The target was a bacterial protein, the ETC complex I subunit conserved region.

Target sequence: MSNVFVEARPKGKAEGQPITDFVVEDHADHVLATFKTQKEAIDWAKRNGHSPHVARVRHLNDKKKPDQWRLV

Starting nanobody, numbered sequentially along its chain: QVQLVESGGGLVQPGGSLRLSCAASGFTFSDYAMGWFRQDPGKEREFVAALDWDGSSTAYADSVKGRFTISRDNAKNTLYLQMNNPKPEDTAVYYCARNHNLYYGKVRAEYDYWGQGTQVTVSS

Computed backbone of the complex, before any changes:
């Protein structure tokens, strides 16, 4: 079981920027998979034995800062 | 373009009821958690209520628990706030907000799009 990170793209400020897709990344920012919705990304991660995290605030996405993430 | 349009605000007497609606467009409504916040002049927006993308889990500010009910109709792309037994301290502008996640949080910064607000005034 490994921690993965589900992030909306484009990464950065959420206000005024539409979400185009969601990625599942490892701790080193390697993209493991890409999906149209957060639900698909989370479901894929769980089905593949990963522990998916989502950013609490879209633009606060430092994988070294656990308080920015919520395990789902 | 994401749009959130609140309606249903107005004047209500203490002990009465009022139902706020928020019509959502420009995104797949059922992919996001939603919330209601409220604001007095000169203050920051405060959390009122939120629920997950499917409505299965909800949260309320302590000041409104047992009186307000948040709900959603994903088929109609609409979020609701049923306000029962309102009090003068509930007087505020009420804002509909979208969380970028499927799951709610209580922190304002989690919400990426906001409506224009609807005024609720509870007579004293």
């Amino acid at each position: 079981m490994s921690n993965v990170f589900v992030e909306a793209r484009p990464k950065g400020k959420a206000e005024g920027q539409p979400i185009t897709d969601f990625v599942v990344e490892d701790h080193a920012d390697h993209v493991l998979a890409t999906f149209k919705t957060q639900k698909e990304a989370i479901d894929w991660a769980k089905r593949n034995g990963h522990s998916p995290h989502v950013a609490r605030v879209r633009h606060l996405n430092d994988k070294k800062k656990p308080d920015q993430w919520r395990l789902v | 373009q994401v749009q959130l349009v609140e309606s249903g605000g107005g004047l209500v007497q203490p002990g009465g009821s009022l139902r706020l609606s928020c019509a959502a467009s420009g995104f797949t409504f059922s992919d996001y958690a939603m919330g209601w916040f409220r604001q007095d002049p000169g203050k920051e927006r405060e959390f009122v209520a939120a629920l997950d993308w499917d409505g299965s889990s909800t949260a309320y500010a302590d000041s409104v628990k047992g009186r307000f009910t948040i709900s959603r109709d994903n088929a109609k792309n609409t979020l609701y706030l049923q306000m029962n037994n309102p009090k003068p301290e509930d007087t505020a502008v009420y804002y509909c907000a979208r969380n970028h996640n499927l799951y709610y949080g209580k922190v304002r910064a989690e919400y990426d799009y906001w409506g224009q607000g609807t005024q609720v005034t509870v007579s004293s």

All structures and binding effects described here were predicted by computer, not measured in a laboratory.

## Round 1: positions 31 and 101

Asparagine in place of the binder's Asp31, with tyrosine in place of Asn101, was predicted to impair binding severely. Asp31 had only grazed target Thr37, but Asn101 had hydrogen-bonded to the target's Gln38 and Ala55 backbone while resting against Val54. The variant had no reliable bound structure. A bulky ring probably could not fit where the small amide had made two bonds.

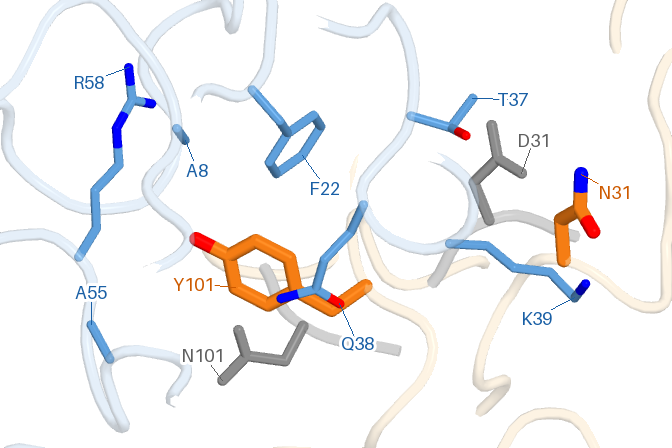
Tyrosine in place of Asn101 and asparagine in place of Asp31, with old side chains gray, new ones orange, and target residues, including Thr37, Gln38 and Ala55, blue. Here and below, any dashes link polar atoms that lie close in one sampled model; the text counts only contacts that most of the models share.

## Round 2: positions 100 and 109

The binder received aspartate in place of His100 and glutamate in place of Ala109, a pair predicted to impair binding greatly. His100 had hydrogen-bonded to the target's Ala55 backbone and lain against Val57 and Arg58, and Ala109 had also touched target Val57. No dependable complex emerged, suggesting that two acids were poor substitutes for this packing, even near an arginine.

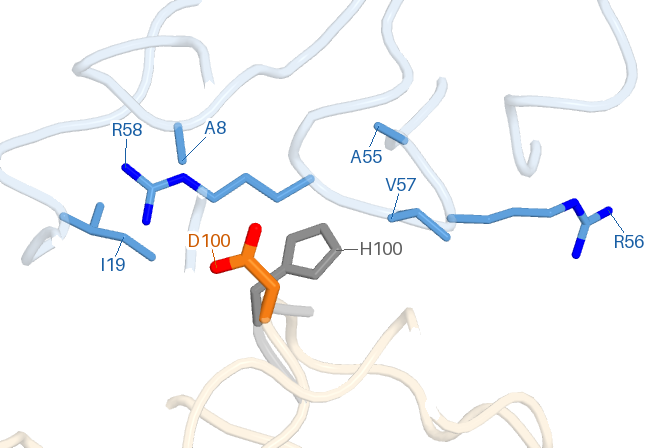
Aspartate in place of His100, overlaid on the earlier pose with target Ala55, Val57 and Arg58.

## Round 3: positions 32 and 110

With valine in place of Tyr32 and glutamine in place of Glu110, predicted binding fell sharply, and the binder could not be placed with confidence. Tyr32 had merely brushed target Ile19, whereas Glu110 had leaned on target Arg56 and formed a salt bridge with Arg70. Glutamine has roughly glutamate's shape without its charge, so the missing bridge was a plausible cause.

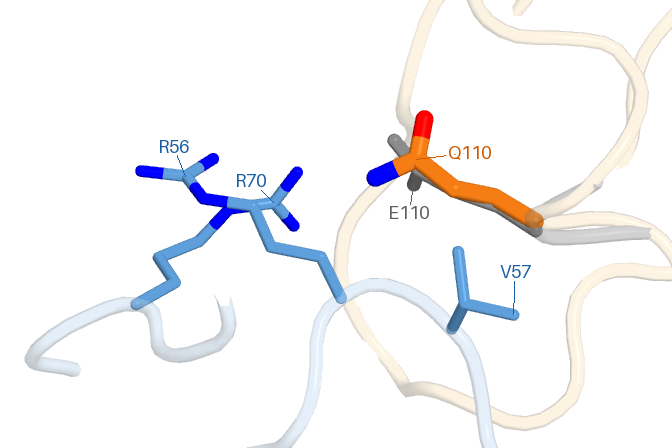
Glutamine in place of Glu110, overlaid on the earlier pose with target Arg56 and Arg70.

## Round 4: positions 100 and 109

Glutamate in place of both His100 and Ala109 was predicted to impair binding. Both original binder residues had touched target Val57, and no trustworthy structure showed what replaced those contacts. The setback was smaller than with aspartate at 100, perhaps because glutamate is longer and more flexible.

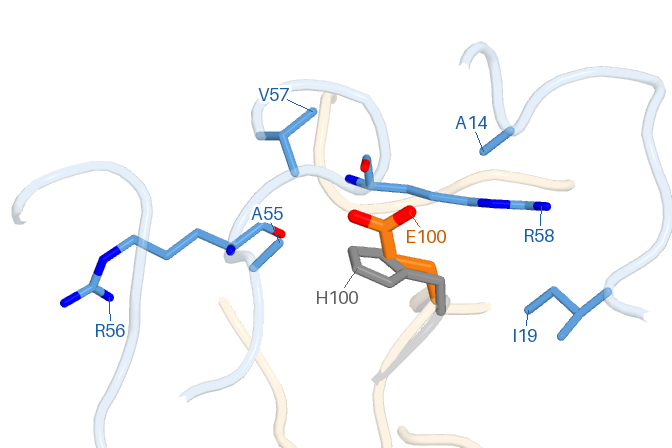
Glutamate in place of His100, overlaid on the earlier pose with target Ala55, Val57 and Arg58.

## Round 5: positions 32 and 110

Next came tryptophan in place of Tyr32 and tyrosine in place of Glu110, which were predicted to impair binding heavily. The binder found no settled position. As in round 3, a marginal contact with target Ile19 was altered and the acid facing Arg70 removed. An aromatic ring apparently could not stand in for that charge.

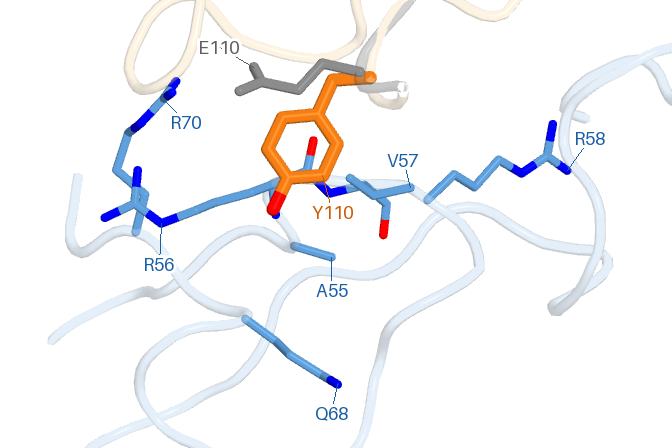
Tyrosine in place of Glu110, overlaid on the earlier pose with target Arg56 and Arg70.

## Round 6: positions 102 and 105

Glycine in place of Leu102 and leucine in place of Gly105 brought a large predicted loss of binding. Leu102 had nestled against target Gln38 and Lys39, its backbone bonding to Gln38, while Gly105 had skimmed target Arg70. The new arrangement was uncertain, but relocating a glycine could have both removed packing and reshaped CDR3, the binder's main contact loop.

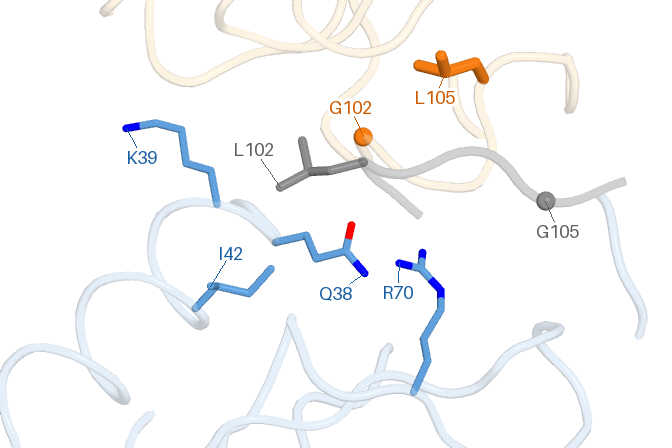
Glycine in place of Leu102 and leucine in place of Gly105, with target Gln38, Lys39 and Arg70.

## Round 7: positions 100 and 107

Tyrosine in place of His100, together with arginine in place of Val107, was predicted to improve binding, and this variant replaced the start as the working design. Tyr100 lay against target Ala8 and Arg58, although histidine's bond to Ala55 and contact with Val57 were absent in this model. Binder Tyr103 gained packing against target Arg70.

Val107 had made no consistent contact, and Arg107 brought a positive charge close to target Arg56, which is normally unfavorable. The larger ring at 100 therefore seemed the likelier benefit, though neither mutation was tested alone.

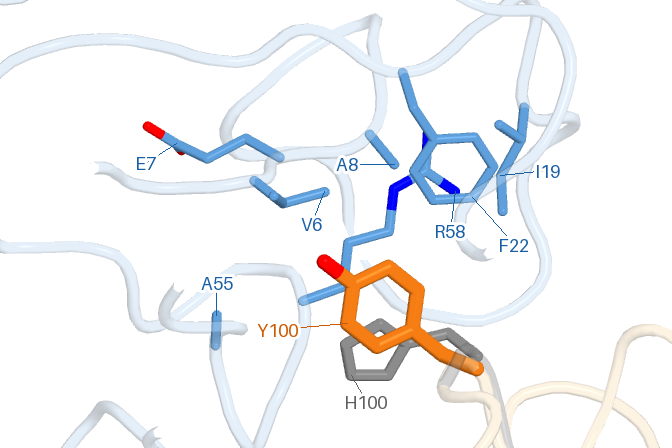
Tyrosine in place of His100, with target Ala8, Ile19, Phe22 and Arg58.

## Round 8: positions 111 and 112

Putting arginine in place of Tyr111 and glutamate in place of Asp112 was predicted to impair binding severely. Both original residues had met target Glu15, Tyr111 only faintly. No credible complex resulted, and those modest contacts did not explain so large a loss.

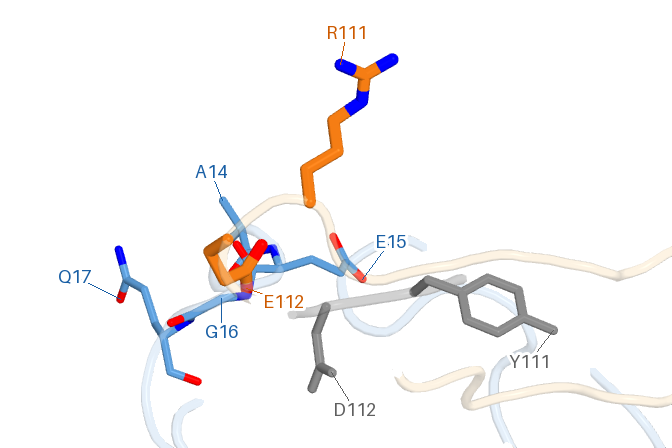
Arginine in place of Tyr111 and glutamate in place of Asp112, overlaid on the earlier pose with target Glu15 and Gly16.

## Round 9: positions 104 and 109

Predicted binding improved with phenylalanine in place of Tyr104 and valine in place of Ala109, and both joined the working design. Position 104 kept its bond to target Arg70, which used the binder's backbone and needed no hydroxyl. Val109 touched target Val57 as alanine had, possibly more snugly. The close approach of like charges between binder Arg107 and target Arg56 also disappeared, which may have helped.

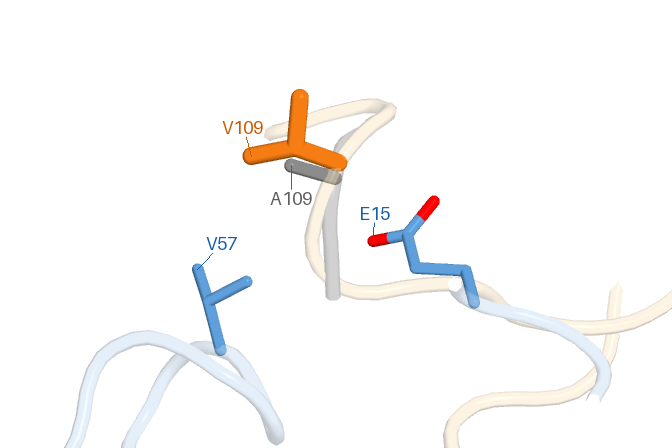
Valine in place of Ala109, with target Glu15 and Val57.

## Round 10: positions 109 and 110

Glycine in place of Val109 and proline in place of Glu110 were predicted to impair binding greatly. The old side chains had rested on target Val57 and Arg56, respectively, and the variant had no clear docking position. Besides removing packing and charge, a flexible glycine beside a rigid proline may have distorted the loop.

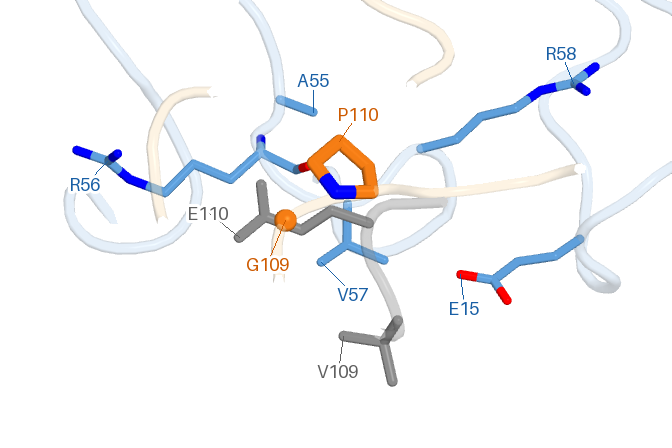
Glycine in place of Val109 and proline in place of Glu110, overlaid on the earlier pose with target Arg56 and Val57.

## Round 11: positions 53 and 105

Asparagine in place of Trp53, paired with aspartate in place of Gly105, was predicted to impair binding. Asp105 made a salt bridge to target Arg56 and pressed against Arg70, but Asn53 lost tryptophan's contact with target Lys39. Elsewhere, binder Asn101 and Tyr103 gained contacts, while Tyr100 left target Ala8, Ile19 and Phe22. The new salt bridge apparently did not repay the lost packing or glycine's flexibility.

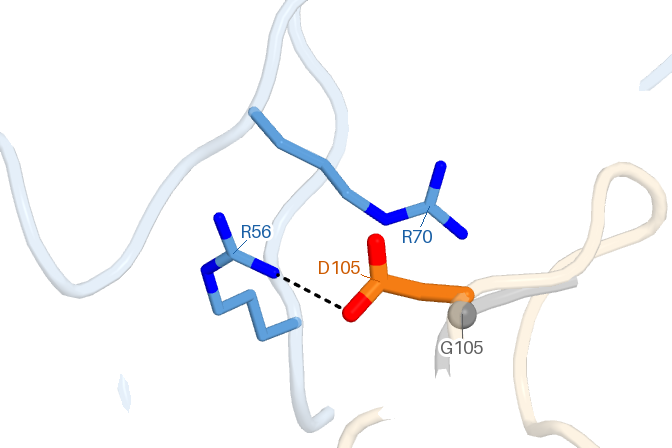
Aspartate in place of Gly105, with target Arg56 and Arg70 and the old binder overlaid on the new pose.

## Round 12: positions 100 and 112

With alanine in place of Tyr100 and glutamate in place of Asp112, modelled binding dropped steeply. In the working design, Tyr100 had spanned target Ala8, Ile19, Phe22, Val57 and Arg58 and bonded to the Ala55 backbone. Alanine scarcely reached target Arg56, and position 112 made only glancing contacts before and after. Losing the ring was the obvious explanation, although Glu112 had also featured in round 8's loss.

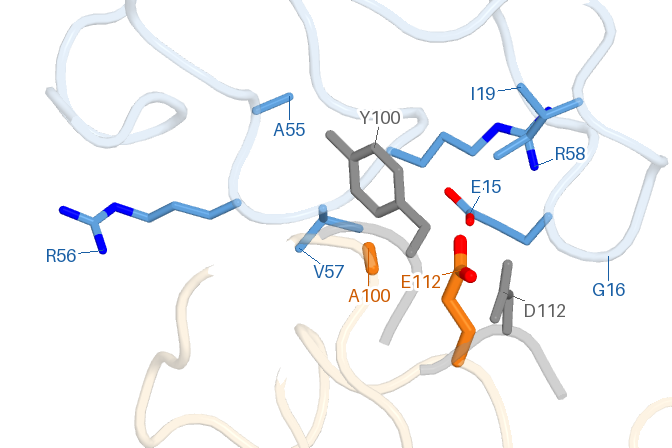
Alanine in place of Tyr100 and glutamate in place of Asp112, with target Glu15, Ile19, Arg56 and Arg58.

## Round 13: positions 109 and 112

Glutamate in place of Val109 and leucine in place of Asp112 were predicted to improve binding, so the working design took both. Asp112 had only grazed target Gly16, whereas Leu112 settled against Val57, which binder Glu109 now hardly touched. Binder Arg98 gained a salt bridge with target Glu15, and binder Asn99 a hydrogen bond to target Arg70. Tyr100 exchanged target Ala8, Ile19 and Phe22 for Glu15. Leucine plausibly took over the nonpolar contact while removing an acid from beside target Glu15.

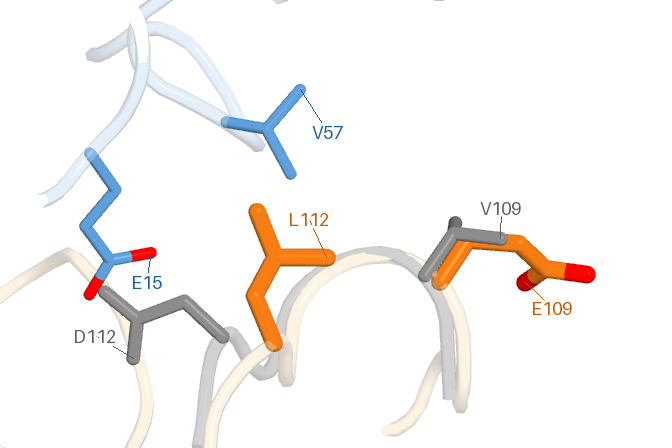
Leucine in place of Asp112 and glutamate in place of Val109, with target Glu15 and Val57 and the old binder overlaid on the new pose.

## Round 14: positions 101 and 102

For glutamine in place of Asn101 and proline in place of Leu102, the prediction was badly impaired binding. The original pair had engaged target Gln38, Lys39, Val54 and Ala55, and the variant gave no convincing complex. A longer amide may have misaligned the hydrogen bonds, while proline restricts the backbone and lacks its hydrogen-bond donor.

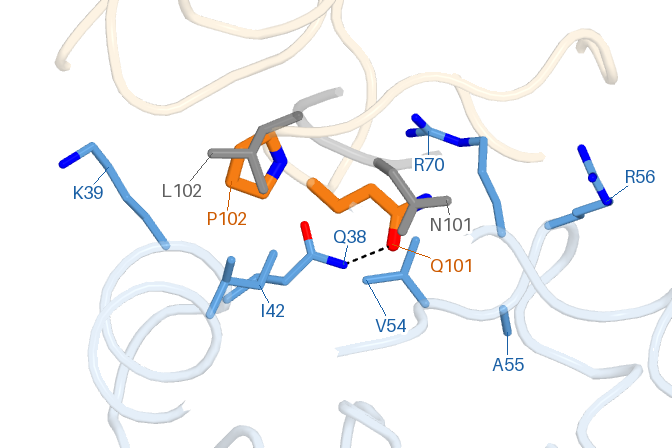
Glutamine in place of Asn101 and proline in place of Leu102, with target Gln38, Lys39, Val54 and Ala55.

## Round 15: positions 105 and 110

Leucine in place of Gly105 and aspartate in place of Glu110 were predicted to impair binding severely. Glu110 had formed salt bridges with target Arg56 and Arg70, but Asp110 only brushed target Glu15, and Leu105 had no lasting contact. The binder shifted, losing the contacts its Arg98, Asn99 and Tyr100 had gained in round 13 and bringing its Asp31 near the like-charged target Glu40. Charge without sufficient reach may have been inadequate, though leucine at 105 could also have been responsible.

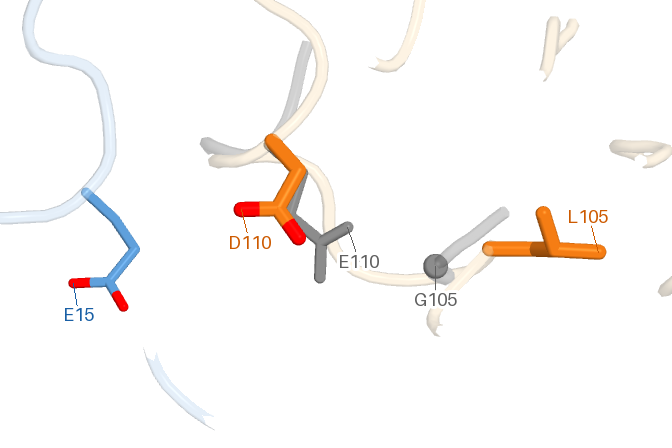
Aspartate in place of Glu110 and leucine in place of Gly105, with target Glu15 and the old binder overlaid on the new pose.

## Round 16: positions 103 and 110

Glycine in place of Tyr103 and valine in place of Glu110 led to a large predicted impairment. Tyr103 had covered target Ile42 and Val72 and made a backbone hydrogen bond to Arg70. No reliable complex remained, probably because both that ring and the acid bridging the target's arginines were gone.

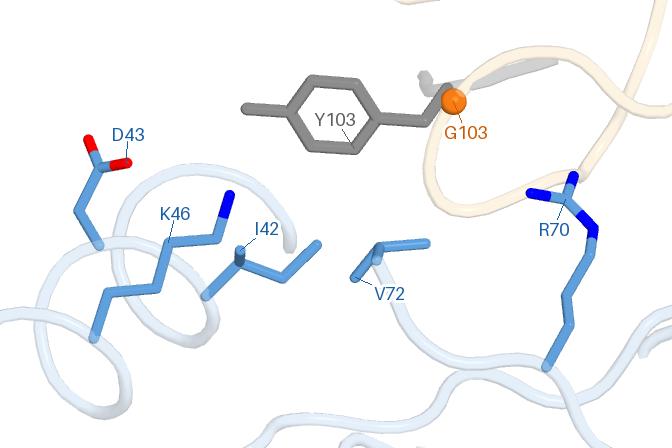
Glycine in place of Tyr103, overlaid on the earlier pose with target Ile42, Arg70 and Val72.

## What the predictions favored

The best design was that of round 13, predicted to bind far better than the start. It carried Tyr100, Phe104, Arg107, Glu109 and Leu112.

Final sequence: QVQLVESGGGLVQPGGSLRLSCAASGFTFSDYAMGWFRQDPGKEREFVAALDWDGSSTAYADSVKGRFTISRDNAKNTLYLQMNNPKPEDTAVYYCARNYNLYFGKRREEYLYWGQGTQVTVSS

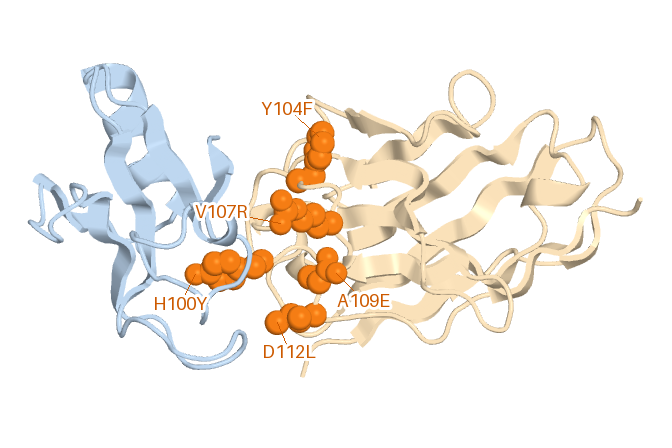
The final complex, with the target pale blue, the binder pale orange and side chains differing from the start as orange spheres.

Because mutations came in pairs, preferences at single positions remained inferences. The predictions favored an interface carried by CDR3, with an aromatic ring at 100 against target Val57 and Arg58, a short amide at 101 for target Gln38 and Ala55, and leucine at 102 against target Gln38 and Lys39. They also favored a ring at 103 over target Ile42 and Val72, glutamate at 110 reaching target Arg56 and Arg70, and a nonpolar residue at 112 against target Val57. Outside that loop, binder Trp53 covered target Lys39.

The changes to avoid, judging by the disfavored pairs, were acids or alanine at 100, glutamate at 112, new glycines or prolines at contact positions, and replacement of Gly105 or Asn101. Every variant that gave up Glu110, even for aspartate, was predicted to bind far worse.